Side-chain choices in a nanobody against a DUF3168 protein

The target was a DUF3168 domain-containing protein from Betaproteobacteria, possibly a single domain of it. Its site comprised an N-terminal strand, a strand and loop in mid-sequence, and the C-terminal helix and tail. All structures and binding outcomes here were computed, not measured.

Target sequence: MADPLAWEMALTRAEFLRLLPVAVGDAPFRIDGDGIVSNGGPPPWRIRLEDRPPRAFGPVGIPVLAVTLEVDADGAARDAFIARFLLGYQRAGG

Starting nanobody (VHH): QVQLQESGGGLVQAGGSLRLSCAASGSIDNIHAMGWYRQAPGKQREFVAISPDRSKFYAGSVKGRFTISRDNAKNTVYLQMNSLEPEDTAVYYCNVIAGVFSYWGQGTQVTVSA

Predicted complex (target, then binder):
Amino acid sequence: MADPLAWEMALTRAEFLRLLPVAVGDAPFRIDGDGIVSNGGPPPWRIRLEDRPPRAFGPVGIPVLAVTLEVDADGAARDAFIARFLLGYQRAGG
Amino acid sequence: QVQLQESGGGLVQAGGSLRLSCAASGSIDNIHAMGWYRQAPGKQREFVAISPDRSKFYAGSVKGRFTISRDNAKNTVYLQMNSLEPEDTAVYYCNVIAGVFSYWGQGTQVTVSA
Repeated sequence: MADPLAWEMALTRAEFLRLLPVAVGDAPFRIDGDGIVSNGGPPPWRIRLEDRPPRAFGPVGIPVLAVTLEVDADGAARDAFIARFLLGYQRAGG
Repeated sequence: QVQLQESGGGLVQAGGSLRLSCAASGSIDNIHAMGWYRQAPGKQREFVAISPDRSKFYAGSVKGRFTISRDNAKNTVYLQMNSLEPEDTAVYYCNVIAGVFSYWGQGTQVTVSA
């Protein structure tokens, strides 16, 4: 199992899930509680979510979502998946 | 993938000034906001200043004394801290939001002696 990646994201769980299909390249997946698991590959992957308390951001509060990603691949396949995943959420914030 | 490096902290007497810097490196696109939070011993991390796009927001306790600025060409945010008081003593953390990703620095200690 490859080393997991982790991020803190400034979005709600609902918004994370809404954007996930594009971020994983329209690969099918299932949601099981706080876990999200790909329906096979290539590559297989798993995500775990943790809602955290909102934090101050100037005059407002913003959501805080902890996200852990495991990708069951090495080398270029792993790098390509991670790059697409990151791009899907980096663009969304704008 | 993104690294944040704070610098500029240290020990200063009350009434003095310090300038904090935080440089973002790595694969960074679409930075929406850069800012500063701080945490004093035994307290929760608190908002100090944030600069989303062209706006600047400050906590009431630092307004008029601290100034946030950005150098977008260098992906760097600064905090100019003037008229420092012992109550400003804390670890100061840089925060960068790129897309929806929130990145934090390791923190830089600021100590203000009476």

Numbering is sequential along each chain and follows no antibody scheme. Every mutation was in the nanobody, and each mutant was built from and compared with the best design so far, the incumbent.

F101->H sharply reduced predicted binding. In CDR3, F101 had rested against target W7, M9, L86, Y89 and Q90, a mostly nonpolar group. The mutant could not be placed reliably, perhaps because histidine's polar ring is costly to bury there.

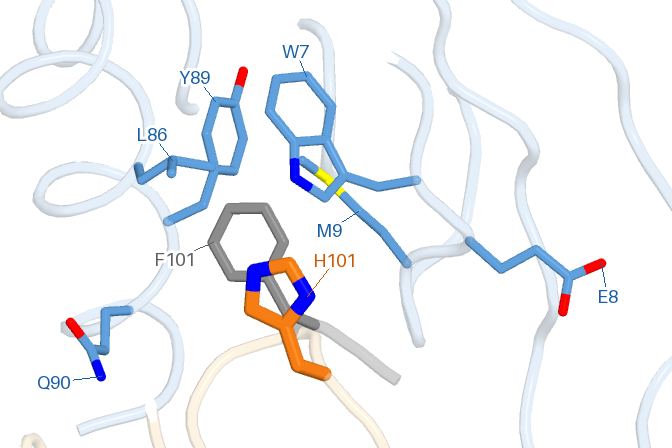
F101->H near target W7, M9, L86 and Y89, with the old side chain gray, the new one orange and target residues blue. The close-ups each come from a single predicted structure, whose polar contacts are dashed; the text follows the consensus of the predictions, so the two can differ.

A33->K, in CDR1, was predicted to weaken binding. Lysine touched target F57 as alanine had, but binder Y37 and N95 lost their hydrogen bonds to target R55. A long, positive side chain may have disturbed the arrangement around that arginine.

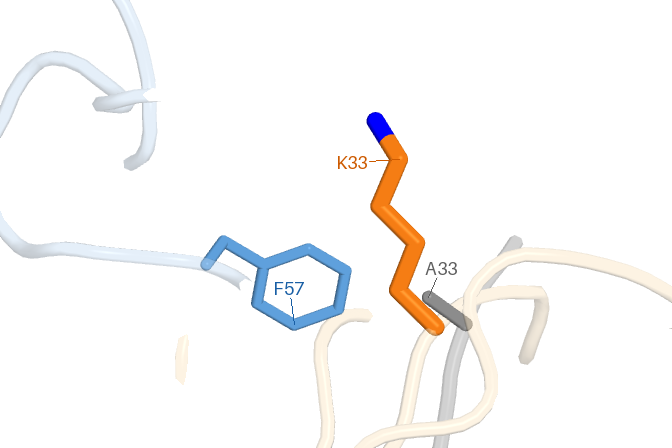
A33->K beside target F57.

V100->I made the nanobody much less likely to bind, by the model. In CDR3, V100 had contacted target M9, L11 and Y89 while its backbone hydrogen-bonded to those of A10 and Y89. Isoleucine adds just one carbon, yet no dependable complex emerged, and the contacts do not explain why.

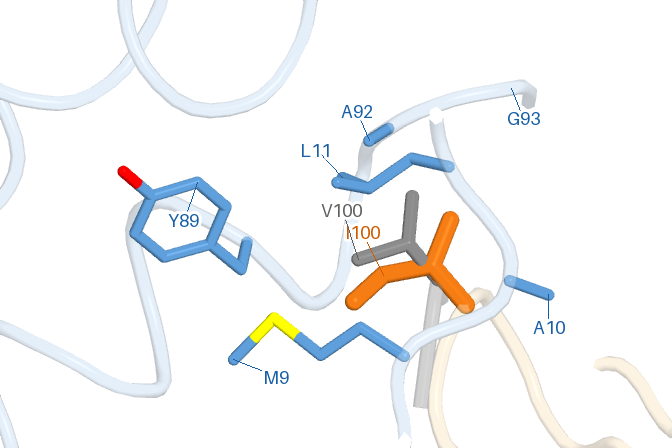
V100->I near target M9, A10, L11 and Y89.

H32->Y left predicted binding essentially unchanged. This CDR1 histidine had hydrogen-bonded to the backbone of target G93 and G94, whereas tyrosine lay against target F57. The new contact may have offset the lost ones, and the incumbent stayed.

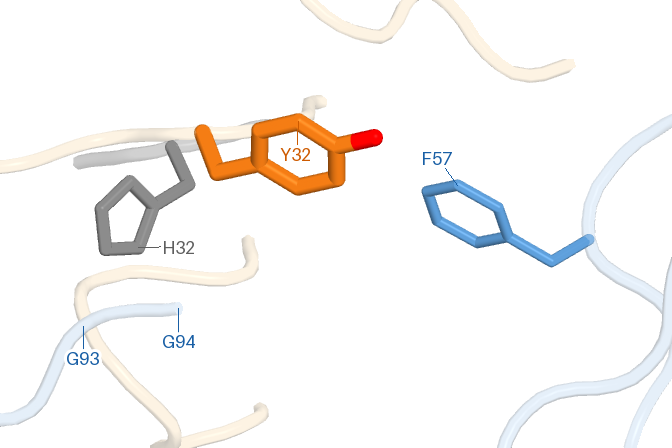
H32->Y with target F57, G93 and G94.

With G99->T, predicted binding fell steeply. This CDR3 glycine had only grazed target Y89, Q90 and G93, and the mutant had no trustworthy placement. Glycine probably allowed a close approach or a backbone conformation that a side chain hinders.

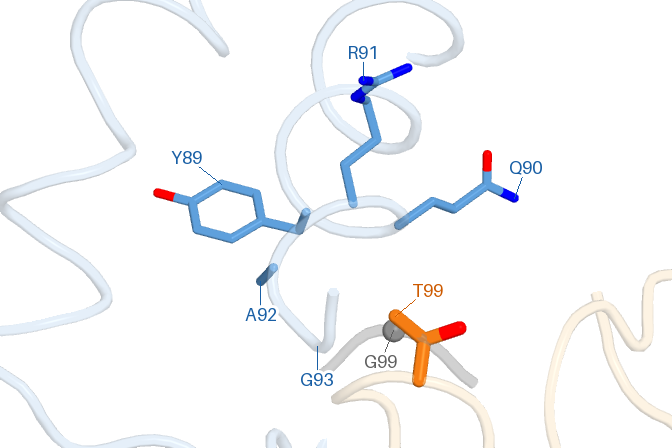
G99->T beside target Y89, Q90 and G93.

V100->T made no appreciable difference to predicted binding and was not kept. Threonine, similar in shape to valine, preserved both backbone bonds and the contact with target L11. It left M9, reached A92 and added a hydrogen bond to the Y89 backbone, which may have paid for burying its hydroxyl.

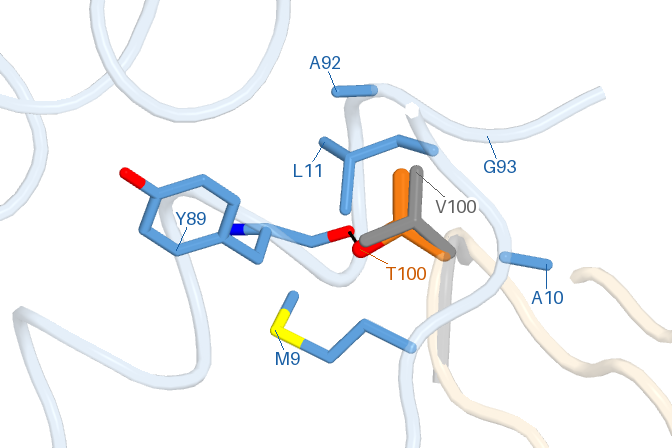
V100->T near target A10, L11, Y89 and A92.

V100->Y improved predicted binding and became the incumbent. Tyrosine retained the backbone bonds and the contacts with target L11 and Y89, gave up M9, and extended to L19 and G93. Its flat ring apparently covered nonpolar surface beyond valine's reach. Given the isoleucine result, shape seemed to matter more than added bulk.

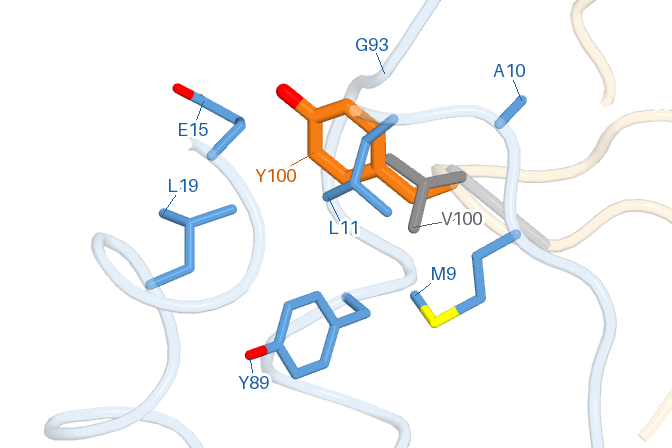
V100->Y among target L11, L19, Y89 and G93.

I50->V, in CDR2, was predicted to strengthen binding and was carried forward. Both residues touched target F57, and framework Y37 gained a contact with target R55. Removing one carbon may have let the surfaces settle together, though the contacts offer little evidence.

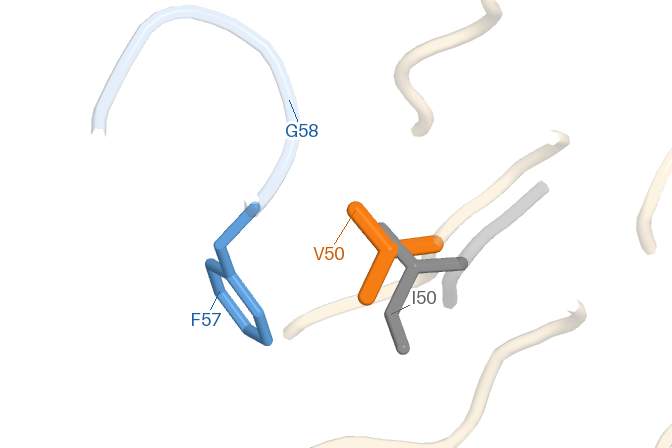
I50->V next to target F57 and G58.

After D29->I, predicted binding was about the same. The CDR1 aspartate had no lasting partner; isoleucine met target Q90, and binder N30 gained a hydrogen bond to the target R91 backbone. These additions brought no clear benefit, so the incumbent kept D29.

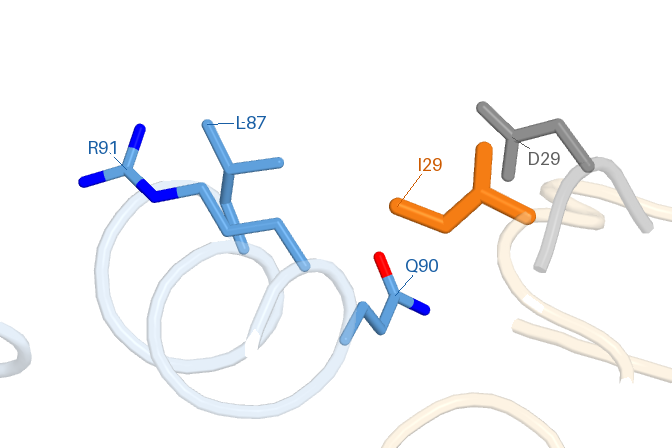
D29->I near target L87, Q90 and R91.

D29->I/F57->Y/N95->Y/F101->V was more likely to bind, by the model, and became the incumbent. I29 now lay against target L87, Q90 and R91, with a backbone hydrogen bond to Q90. The nanobody's Y57, in CDR2, kept its predecessor's contacts with target G58 and P59. In CDR3, Y95 replaced a hydrogen bond to target R55 with packing against R55 and F57, plausible partners for an aromatic ring. V101 retained all of phenylalanine's partners except M9. Binder A98 and Y103 also engaged target Q90, while Y37 lost its hydrogen bond to R55. No single mutation can take the credit.

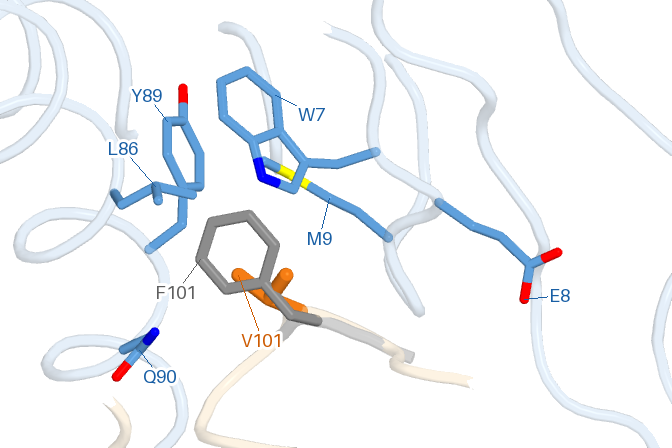
F101->V, one of the four mutations, near target W7, M9, L86, Y89 and Q90.

V101->T greatly reduced predicted binding. Valine had nestled against target W7, L86, Y89 and Q90, and exchanging one methyl for a hydroxyl left the model unable to settle on a complex. Together with the histidine result, this suggested that the position tolerated different sizes but not polarity.

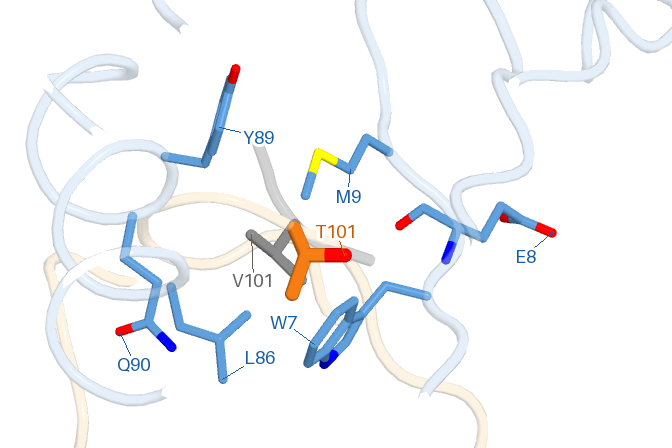
V101->T laid onto the earlier pose, near target W7, L86, Y89 and Q90.

S27->G/A98->L/Y100->R/S102->T was predicted to weaken binding severely, with no credible placement. Binder S27 had made a backbone hydrogen bond to target Q90, A98 had touched Q90, Y100 had covered L11 and L19, and S102 had paired with the E8 backbone. Charge beside the leucines or crowding near Q90 might be responsible, but this mutant could not separate the causes.

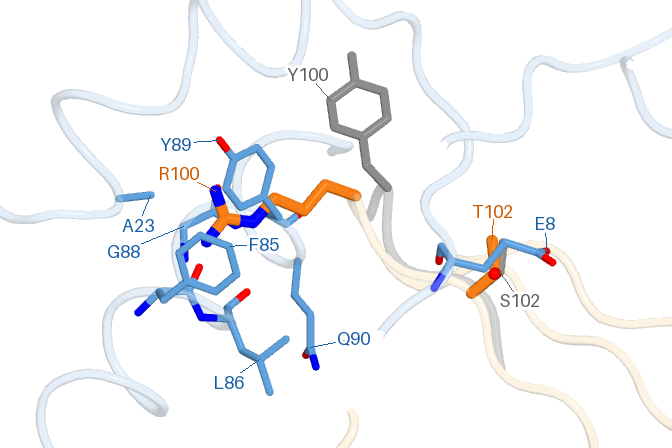
Y100->R and S102->T laid onto the earlier pose, near target E8, L86, Y89 and Q90.

G99->F left the nanobody far less likely to bind, by the model. Where glycine had made scant contact, the ring met target Q90, R91 and A92, but binder S27 and I29 lost their backbone hydrogen bonds to Q90. As with threonine, a side chain here seemed to obstruct the fit, this time at the expense of CDR1.

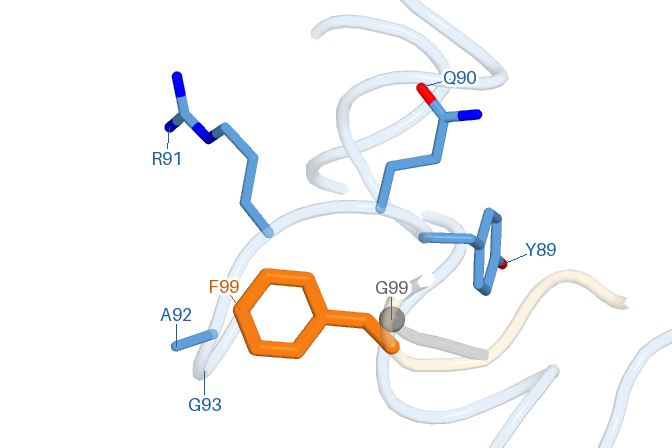
G99->F against target Q90, R91 and A92.

Y95->K caused a large drop in predicted binding. Lysine kept tyrosine's contact with target F57 but not with R55, and the same two CDR1 bonds to Q90 disappeared. Neutral asparagine and tyrosine had both engaged R55, so repulsion between positive charges is a reasonable inference.

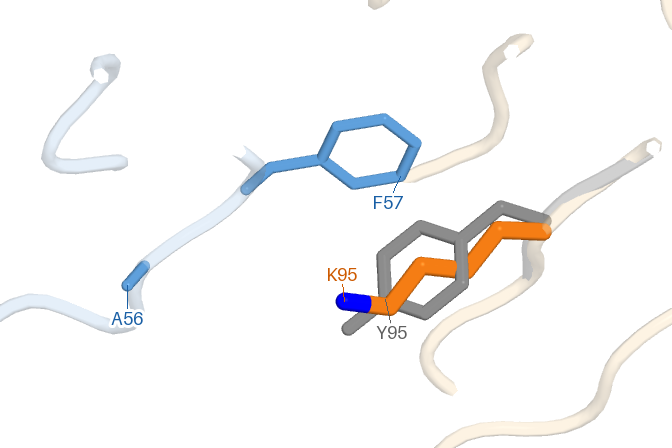
Y95->K near target A56 and F57, with the old binder laid onto the new pose.

For I29->D/Y57->L/Y95->N/Y100->V, predicted binding was much reduced. D29 lost isoleucine's hold on the target helix, L57 still touched target G58 and P59, N95 traded ring contacts for a hydrogen bond to R55, and V100 fell short of L19 and G93. Three of these mutations restored starting residues, and the loss of nonpolar contact may have been cumulative.

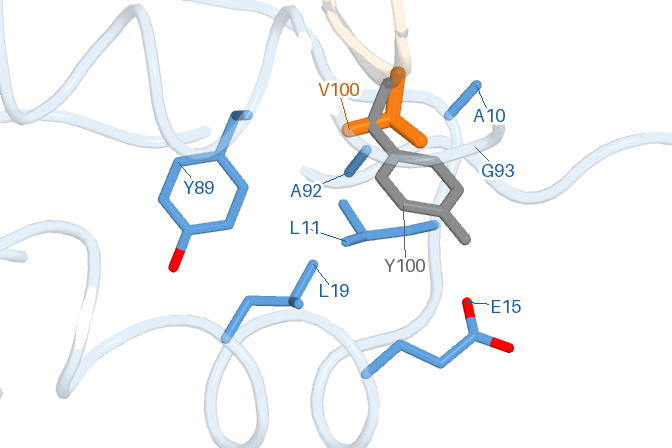
Y100->V, one of the four mutations, near target L11, L19, Y89 and A92.

Y100->W was predicted to weaken binding greatly. The nanobody shifted, and tryptophan lay against target E8, without tyrosine's backbone bonds or leucine contacts. Binder I29 also left target L87 and R91. The double ring was probably too broad for the space that held tyrosine.

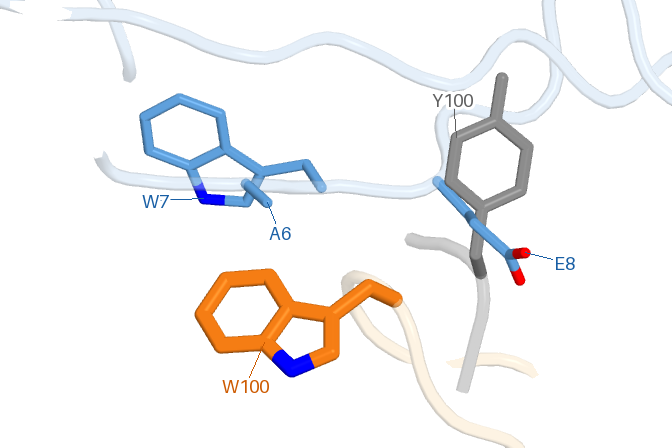
Y100->W near target A6, W7 and E8, with the old binder laid onto the new pose.

Y100->R also cut predicted binding drastically, and the model found no convincing complex. Tyrosine's neighbours, target L11, L19, A92 and G93, offer little to compensate a buried charge. This mutation alone could therefore account for the poor prediction for the earlier quadruple mutant containing it.

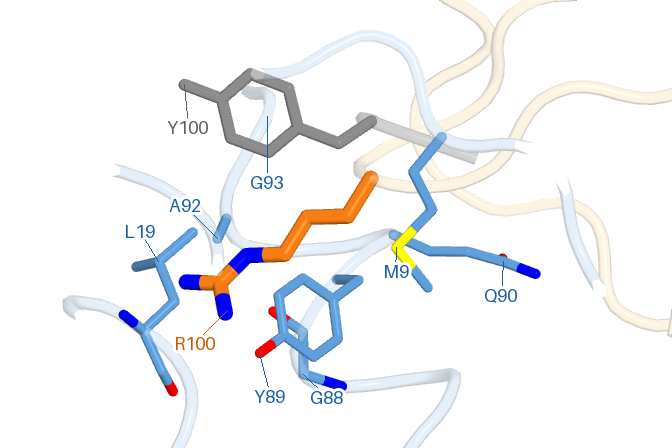
Y100->R laid onto the earlier pose, near target M9, L19, Y89 and A92.

The best design overall carried D29->I/I50->V/F57->Y/N95->Y/V100->Y/F101->V. Its predicted binding was greatly improved over the start, and its interface was modelled with confidence.

Final nanobody: QVQLQESGGGLVQAGGSLRLSCAASGSIINIHAMGWYRQAPGKQREFVAVSPDRSKYYAGSVKGRFTISRDNAKNTVYLQMNSLEPEDTAVYYCYVIAGYVSYWGQGTQVTVSA

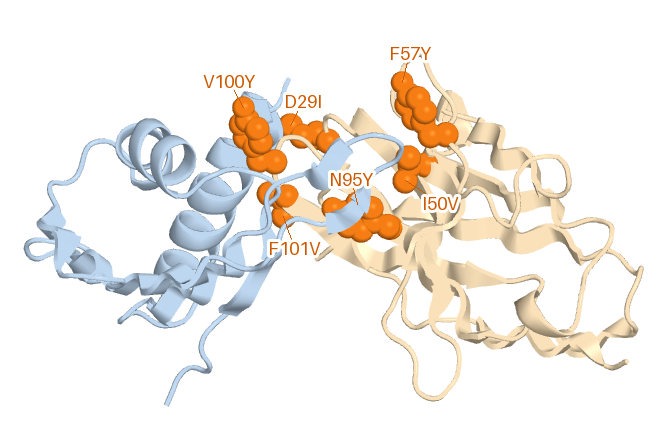
The final complex, with the target pale blue, the nanobody pale orange and side chains that differ from the start as orange spheres.

For this target, the predictions favor a CDR3 that pairs its backbone with target E8, A10 and Y89 through binder positions 100 and 102. They favor glycine at 99, tyrosine at 100 to reach target L11 and L19, and a nonpolar residue at 101 against W7, L86 and Y89. Around target R55 and F57, they favor small side chains at binder 33 and 50 and a neutral one at 95, with framework Y37 and W104 alongside. CDR1 is best kept close to target Q90 and R91, although I29, like Y57, Y95 and V101, improved predicted binding only as part of a group. The choices to avoid are lysine at 33 or 95, a side chain at 99, isoleucine, tryptophan or arginine at 100, and polar residues at 101.